# Shaping a minibinder against uridine kinase

The starting design was a 68-residue minibinder built around five strands, and modelling found no settled way for it to sit on its target, a uridine kinase from Actinomycetes. All structures and all gains or losses in binding were computed, and none was checked by experiment.

Target sequence: MAVDGPDVAGPETLARAVAERLPPLGRPAVVVPAAGFLRPASLRLEHGRIDPDARYTDWLDARALAREVLDRVGPGGPAEYLPVLWDVARDRAARAGYEPMPPRGVLLVPGPLLQGVGLAFDVVVHLRVAPAARRRRFPAEQAWELPAFDRYDDEVDPAALADAVVLADRPEHPALVLQGRFG

Starting binder: SELTFTETETVLSDDGKTLTFGYLIEVDGVRNELTFTWSDDSLELTVKNLATGEEATKTHEFPSDDDQ

Predicted starting complex, target first:
Amino acid sequence: MAVDGPDVAGPETLARAVAERLPPLGRPAVVVPAAGFLRPASLRLEHGRIDPDARYTDWLDARALAREVLDRVGPGGPAEYLPVLWDVARDRAARAGYEPMPPRGVLLVPGPLLQGVGLAFDVVVHLRVAPAARRRRFPAEQAWELPAFDRYDDEVDPAALADAVVLADRPEHPALVLQGRFG
Amino acid sequence: SELTFTETETVLSDDGKTLTFGYLIEVDGVRNELTFTWSDDSLELTVKNLATGEEATKTHEFPSDDDQ
Repeated sequence: MAVDGPDVAGPETLARAVAERLPPLGRPAVVVPAAGFLRPASLRLEHGRIDPDARYTDWLDARALAREVLDRVGPGGPAEYLPVLWDVARDRAARAGYEPMPPRGVLLVPGPLLQGVGLAFDVVVHLRVAPAARRRRFPAEQAWELPAFDRYDDEVDPAALADAVVLADRPEHPALVLQGRFG
Repeated sequence: SELTFTETETVLSDDGKTLTFGYLIEVDGVRNELTFTWSDDSLELTVKNLATGEEATKTHEFPSDDDQ
């Protein structure tokens, strides 16, 4: 399951909260934040520290996330996953080993910009924050990222692709509207 | 305005095969309730607007040999 949304919508908080409540069903949960699969700073910042196009195209190592996590826990995989690839805070390899995927386990991947990049999720929950709400809620040091989320809305339309959309930012447009194909 | 997540009551079915729980999500006075209903073979997602009572539900069925 992906929990797709900007950090200000709390995708990791929601994913970890869901994971904590699954044990009564006997389904162990694993949270693998997409933030552990960002590219090294030398690749992310090649065109400057505040380039929104780089934020959109160059930050997430989607191929590594697919190869080291999704494909490995998926059908025909070895039932294991890499919990983190890159230590972004220290800008170095995390040097984590593969961990076994529990039987009947649920994999939760929280993070922004997860749709439309070739990642095969079974279920996608999108935490939608409309453009006006994003401008109000993003910290000043992250406001340069806002055009990347505008581009995401325009090019991917994540609310149309997701299985569930939470409309956290529109008081006059209440309740999730499930759009697109029901499956 | 702050984004908040408040846990709703967790309900395990009498047969122990279905777990329901959710979150009240509030931003700028807009209140949505996201509910997960987990079973061995499916996940049901429900989102409800608490001001209007409008809601939508989607069910995802797991493959028969699903080990996620």

Each design was made from, and compared with, the best one so far, called the reference. Mutations always refer to the binder.

## 1. p.Phe21Tyr and p.Asn32Tyr

With p.Phe21Tyr and p.Asn32Tyr, the design underperformed the starting binder in silico. Strand 2 gained a hydroxyl and strand 3 a ring, but neither binder had a reliable pose, so contacts offered no explanation.

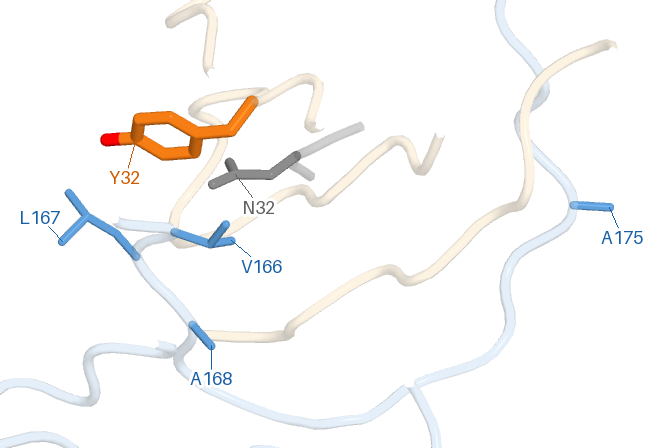
Close-up of p.Asn32Tyr, with the old side chain gray, the new one orange and target Val166, Leu167 and Ala168 blue. Dashes in these pictures mark polar contacts in a single prediction; a bond that most other predictions lack is treated as absent in the text.

## 2. p.Phe21Leu, p.Tyr23Phe and p.Lys58Arg

The predicted effect of p.Phe21Leu, p.Tyr23Phe and p.Lys58Arg was positive, and this became the reference. A defined pose emerged. On strand 2, Leu21 lay against target Val18, Arg21 and Leu22, and Phe23 against target Leu14, Ala17 and Val18. On strand 5, Arg58 formed a salt bridge with target Asp163. The largely nonpolar helix face plausibly suited a ring without a hydroxyl, though no mutation was tested alone.

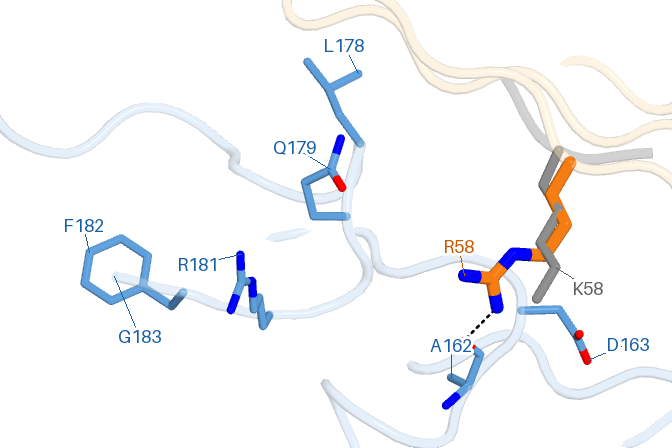
The p.Lys58Arg site with target Asp163, Leu178 and Gln179.

## 3. p.Asn32Tyr and p.Trp38Phe

Combining p.Asn32Tyr with p.Trp38Phe had a negative predicted effect. Binder Asn32 had hydrogen-bonded to the backbone of target Leu167, while Trp38, further along strand 3, had touched target Val18, Leu22, Arg27 and Val106. The pose became uncertain, perhaps because tyrosine could not reproduce the short amide's bond.

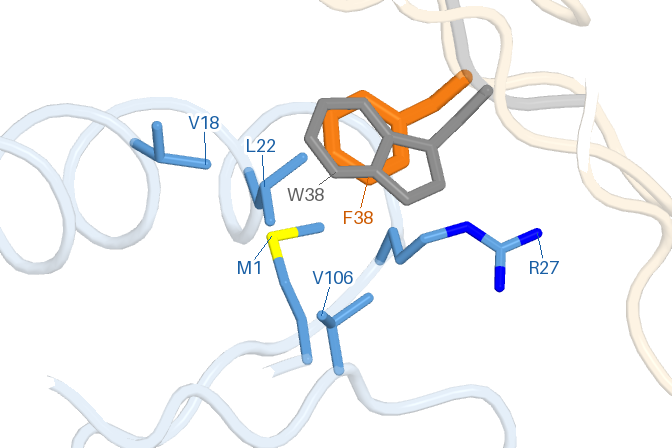
The p.Trp38Phe site with target Val18, Leu22, Arg27 and Val106.

## 4. p.Leu43His and p.Gln68Ile

The design carrying p.Leu43His and p.Gln68Ile underperformed in silico. Leu43 on strand 4 had rested on target Val123, and the binder's terminal Gln68 on target Pro75. No dependable pose remained, possibly because polar histidine was a poor partner for valine.

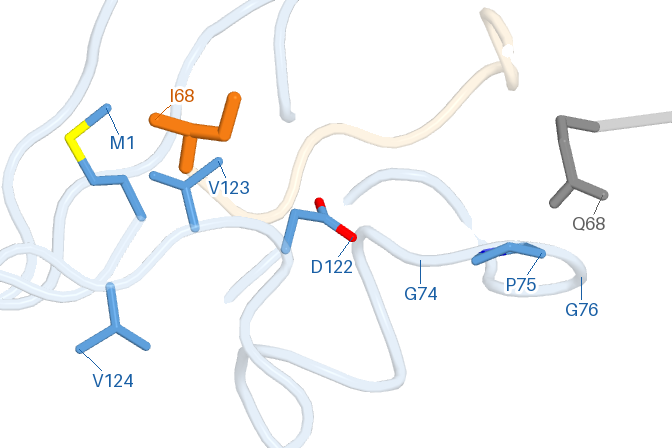
The p.Gln68Ile variant laid onto the earlier pose, with target Gly74, Pro75 and Gly76.

## 5. p.Leu12Glu and p.Asn32Tyr

For p.Leu12Glu with p.Asn32Tyr, the predicted effect was negative, and the binder's placement became unclear. A charge replaced the strand 1 leucine that had met target Leu25, and the amide bonded to target Leu167 was again removed. Either could have been responsible.

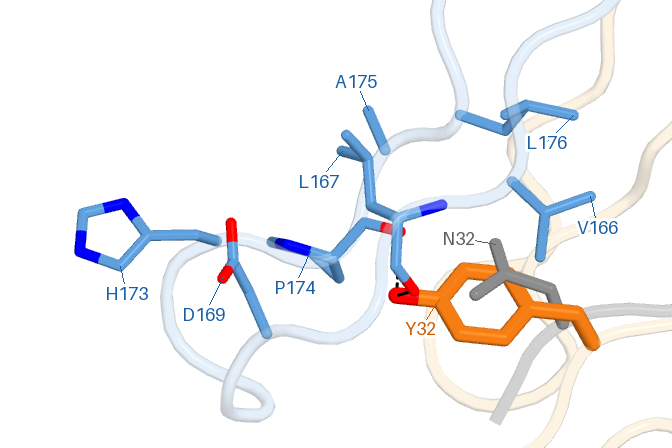
The p.Asn32Tyr site with target Val166, Leu167 and Asp169.

## 6. p.Phe5Met and p.Val30Leu

With p.Phe5Met and p.Val30Leu, the binder outperformed the reference in silico and replaced it. Met5 on strand 1 retained the contacts with target Thr13 and Leu14. On strand 3, Leu30 reached target Leu167, Ala168 and Asp169, whereas valine had met Arg170. Binder Trp38 also picked up target Leu25, and binder Asp40 a backbone hydrogen bond to target Arg27. These gains may have outweighed binder Asp66 approaching the like-charged target Asp122.

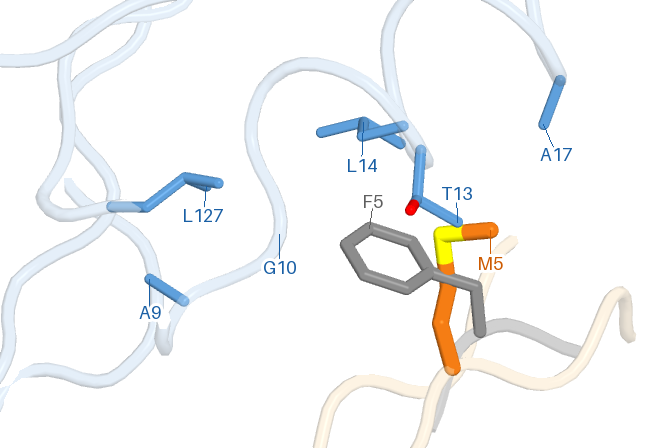
The p.Phe5Met site with target Thr13, Leu14 and Ala17.

## 7. p.Thr57Val and p.Gln68Tyr

Together, p.Thr57Val and p.Gln68Tyr underperformed in silico. Position 57 on strand 5 lost a glancing contact with target Leu176, and the binder's last residue brushed target Arg104 instead of the region around Pro75. Such faint contacts did not explain the result.

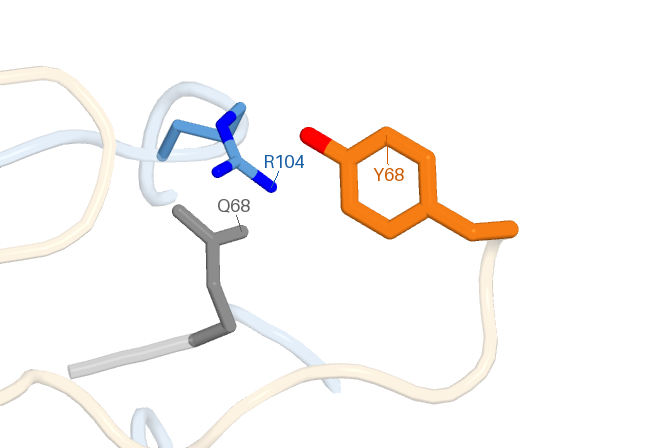
The p.Gln68Tyr site with target Arg104, the old binder laid onto the new pose.

## 8. p.Asp28Tyr and p.Leu45Trp

A strongly negative predicted effect followed p.Asp28Tyr and p.Leu45Trp. The binder's loop residue Asp28 had formed a salt bridge with target Arg136, and Leu45 on strand 4 had fitted against target Val125 and Ala164. Removing the charge, crowding that patch, or both may explain why the design no longer docked convincingly.

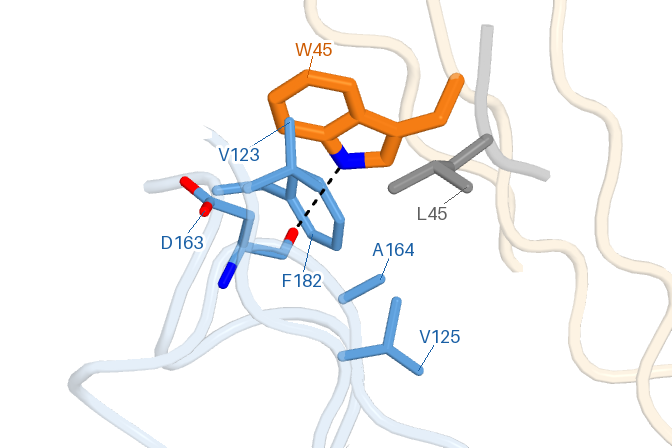
The p.Leu45Trp site with target Val123, Val125 and Ala164.

## 9. p.Met5Ser, p.Ala56Ile and p.Asp65Ala

The combination of p.Met5Ser, p.Ala56Ile and p.Asp65Ala underperformed in silico. Binder Ser5 left target Thr13 and Leu14 and only grazed Ala17, Ile56 moved from target Leu176 to Phe182, and Ala65 skimmed target Arg104. The pose shifted: binder Leu3 settled onto Met5's former partners, while binder Leu19, Leu21 and Phe23 lost helix contacts. Serine may have been too small to hold the earlier arrangement.

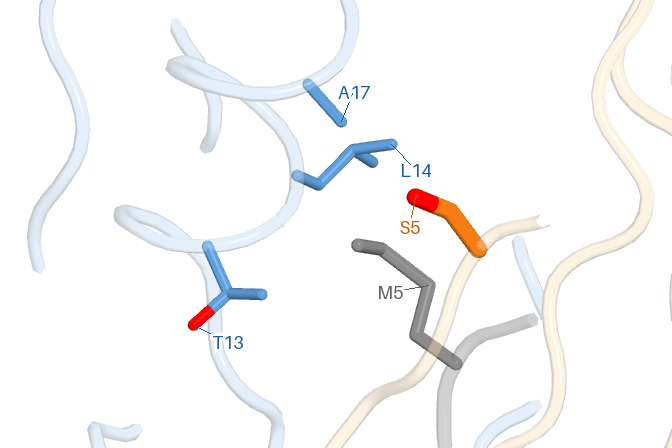
The p.Met5Ser site with target Thr13, Leu14 and Ala17.

## 10. p.Val27Asp, p.Trp38Phe and p.Leu45Ile

Introducing p.Val27Asp, p.Trp38Phe and p.Leu45Ile had a positive predicted effect, and all were carried forward. On strand 2, Asp27 formed a salt bridge with target Arg137, where valine had simply leaned on Arg137 and Leu167. Binder Phe38 kept target Val18, Leu22 and Leu25 but released Met1 and Val106, and Ile45 touched its patch only lightly. Binder Leu3 gained target Leu167, and binder Asp66 no longer sat near target Asp122. Better charge pairing was a plausible contributor. Phe38's presence here also cast suspicion on Tyr32 in design 3.

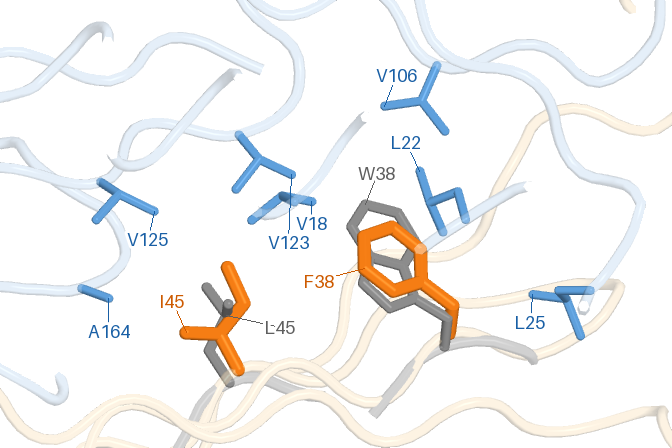
The p.Trp38Phe and p.Leu45Ile sites with target Val18, Leu22, Leu25, Val125 and Ala164.

## 11. p.Phe23Leu, p.Phe38Asp and p.Asp67Leu

The design with p.Phe23Leu, p.Phe38Asp and p.Asp67Leu underperformed by a wide margin in silico and lacked a credible pose. The two rings had covered the target's nonpolar surface from Leu14 to Leu25, while binder Asp67 had hardly met target Pro75. Placing a carboxylate against that surface was probably costly, although shrinking Phe23 could also have mattered.

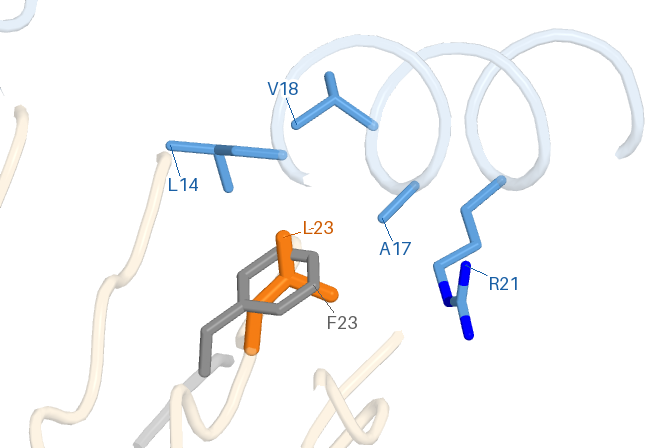
The p.Phe23Leu site with target Leu14, Ala17 and Val18.

## 12. p.Glu2Val, p.Asp27Leu and p.Asp40Leu

The predicted effect of p.Glu2Val, p.Asp27Leu and p.Asp40Leu was neutral, so the reference stayed. Binder Leu27 exchanged the salt bridge for packing against target Val129, Arg137 and Leu167, perhaps an even trade, while binder Leu3 lost Leu167. In the binder's loops, position 2 still grazed target Arg137, and position 40 kept its backbone bond to target Arg27.

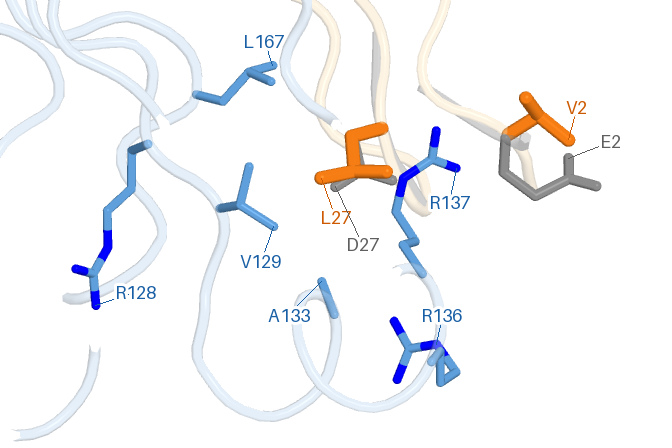
The p.Asp27Leu and p.Glu2Val sites with target Val129, Arg137 and Leu167.

## 13. p.Asn32Tyr, p.Leu34Phe and p.Arg58Tyr

With p.Asn32Tyr, p.Leu34Phe and p.Arg58Tyr, the predicted effect was sharply negative. Aromatic rings replaced the amide bonded to target Leu167, the strand 3 leucine against target Leu14 and Val166, and the arginine paired with target Asp163. The binder could no longer be placed reliably, plausibly because it gained bulk while losing polar anchors.

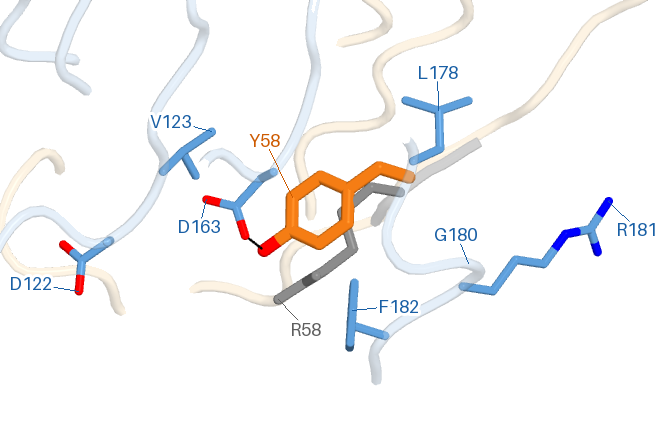
The p.Arg58Tyr site with target Asp122, Val123 and Asp163.

## 14. p.Thr10Asn and p.Asp40Glu

The pair p.Thr10Asn and p.Asp40Glu outperformed the reference in silico, and both were kept. The contacts gave no clear reason. Position 10 on strand 1 still just brushed target Arg21, Glu40 preserved the backbone bond to target Arg27, and binder Asn32 lost its packing against target Val166.

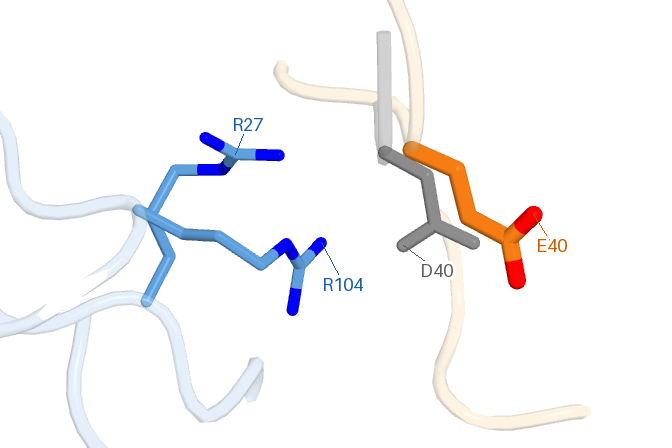
The p.Asp40Glu site with target Arg27 and Arg104.

## 15. p.Ala56Thr and p.Arg58Lys

In silico, p.Ala56Thr with p.Arg58Lys roughly matched the reference, and neither was adopted. On strand 5, Thr56 let go of target Leu176, and Lys58 lost target Gln179 but kept the salt bridge with Asp163. Strand 4 gained contacts with target Ala164 and Val165. Either positive side chain appeared workable at position 58.

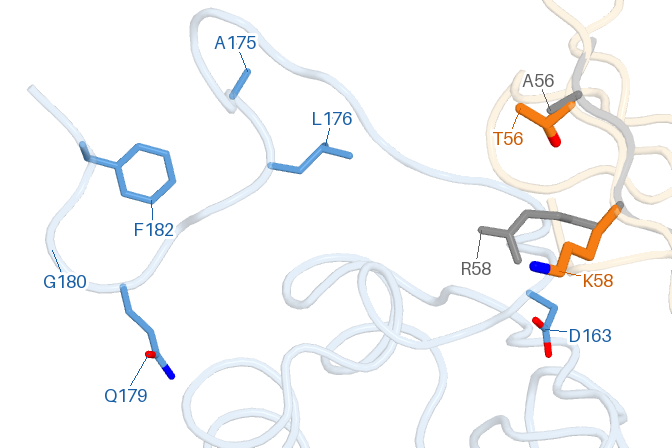
The p.Arg58Lys and p.Ala56Thr sites with target Asp163, Leu176 and Gln179.

## 16. p.Leu30Phe and p.Phe36Trp

The binder bearing p.Leu30Phe and p.Phe36Trp underperformed in silico. On strand 3, Phe30 spread from target Leu167 through Pro171, and Trp36 added target Leu14 and Val125 to Met1 and Val18. The broader contact did not account for the decline, though the larger rings may have fitted awkwardly.

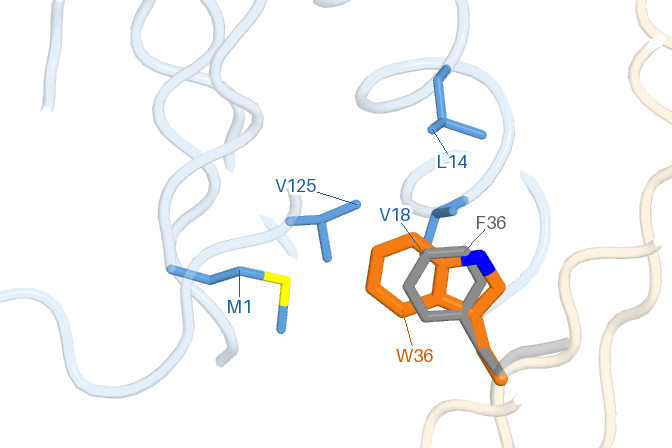
The p.Phe36Trp site with target Met1, Leu14, Val18 and Val125.

## 17. p.Asn32Leu and p.Lys48Phe

Pairing p.Asn32Leu with p.Lys48Phe had a large negative predicted effect. Binder Leu32 touched target Val166 and Leu167 but could not make asparagine's hydrogen bond. Binder Ile25 lost those same partners, and binder Asp28 its salt bridge with target Arg136. Position 48 on strand 4 had no lasting contact before or after, making the missing amide the likelier cause.

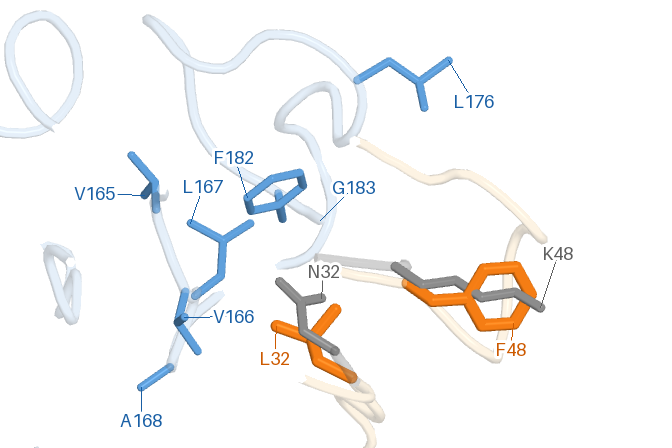
The p.Asn32Leu and p.Lys48Phe sites with target Val166, Leu167 and Leu176.

## 18. p.Leu30Tyr and p.Glu54Asp

With p.Leu30Tyr and p.Glu54Asp, the design underperformed in silico. Binder Tyr30 left target Leu167 for Ala168 and Asp169, hydrogen-bonding to the latter's backbone, while position 54 on strand 5 stayed off the interface. Together with design 16, this suggested that position 30 accommodated leucine better than a ring.

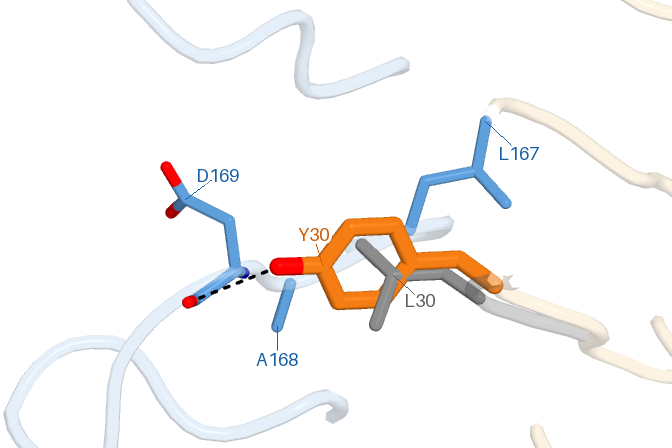
The p.Leu30Tyr site with target Leu167, Ala168 and Asp169.

## The final design

Design 14 was the best overall, combining its mutations with those of designs 2, 6 and 10. It far outperformed the start in silico, and its interface was predicted with confidence.

Final binder: SELTMTETENVLSDDGKTLTLGFLIEDDGLRNELTFTFSEDSLEITVKNLATGEEATRTHEFPSDDDQ

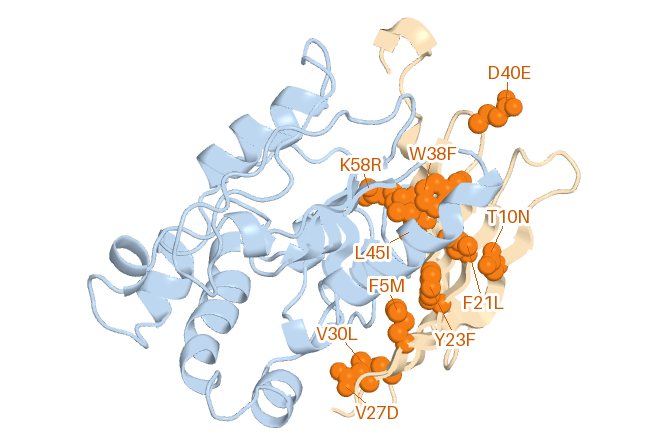
The whole final complex, with the target pale blue, the binder pale orange and side chains that differ from the start as orange spheres.

## What this target wants from a binder

The predictions favored a nonpolar sheet face against the target's helical stretch from Thr13 to Leu25. The binder supplied Met5, leucines at 12, 19, 21 and 34, and phenylalanines at 23, 36 and 38. Binder Leu3, Ile25, Leu30 and Val47 covered a second patch around target Val166 and Leu167. There, binder Asn32 bonded to the target backbone, and every design replacing it underperformed in silico, although each carried other mutations too.

Around this core, the favored model paired opposite charges: binder Glu7 with target Arg21, binder Asp27 with target Arg137, binder Asp28 with target Arg136 and Arg137, and binder Arg58 with target Asp163. Leucine at 27 and lysine at 58 appeared to be tolerated, as did varied side chains at 40.

With the caveat that mutations always came in groups, the predictions disfavored acids at binder positions 12 and 38, serine at 5, histidine at 43, aromatic rings at 28, 30, 32, 34 and 58, and tryptophan at 36 or 45. They favored well-fitted nonpolar side chains and preserved polar anchors over added bulk.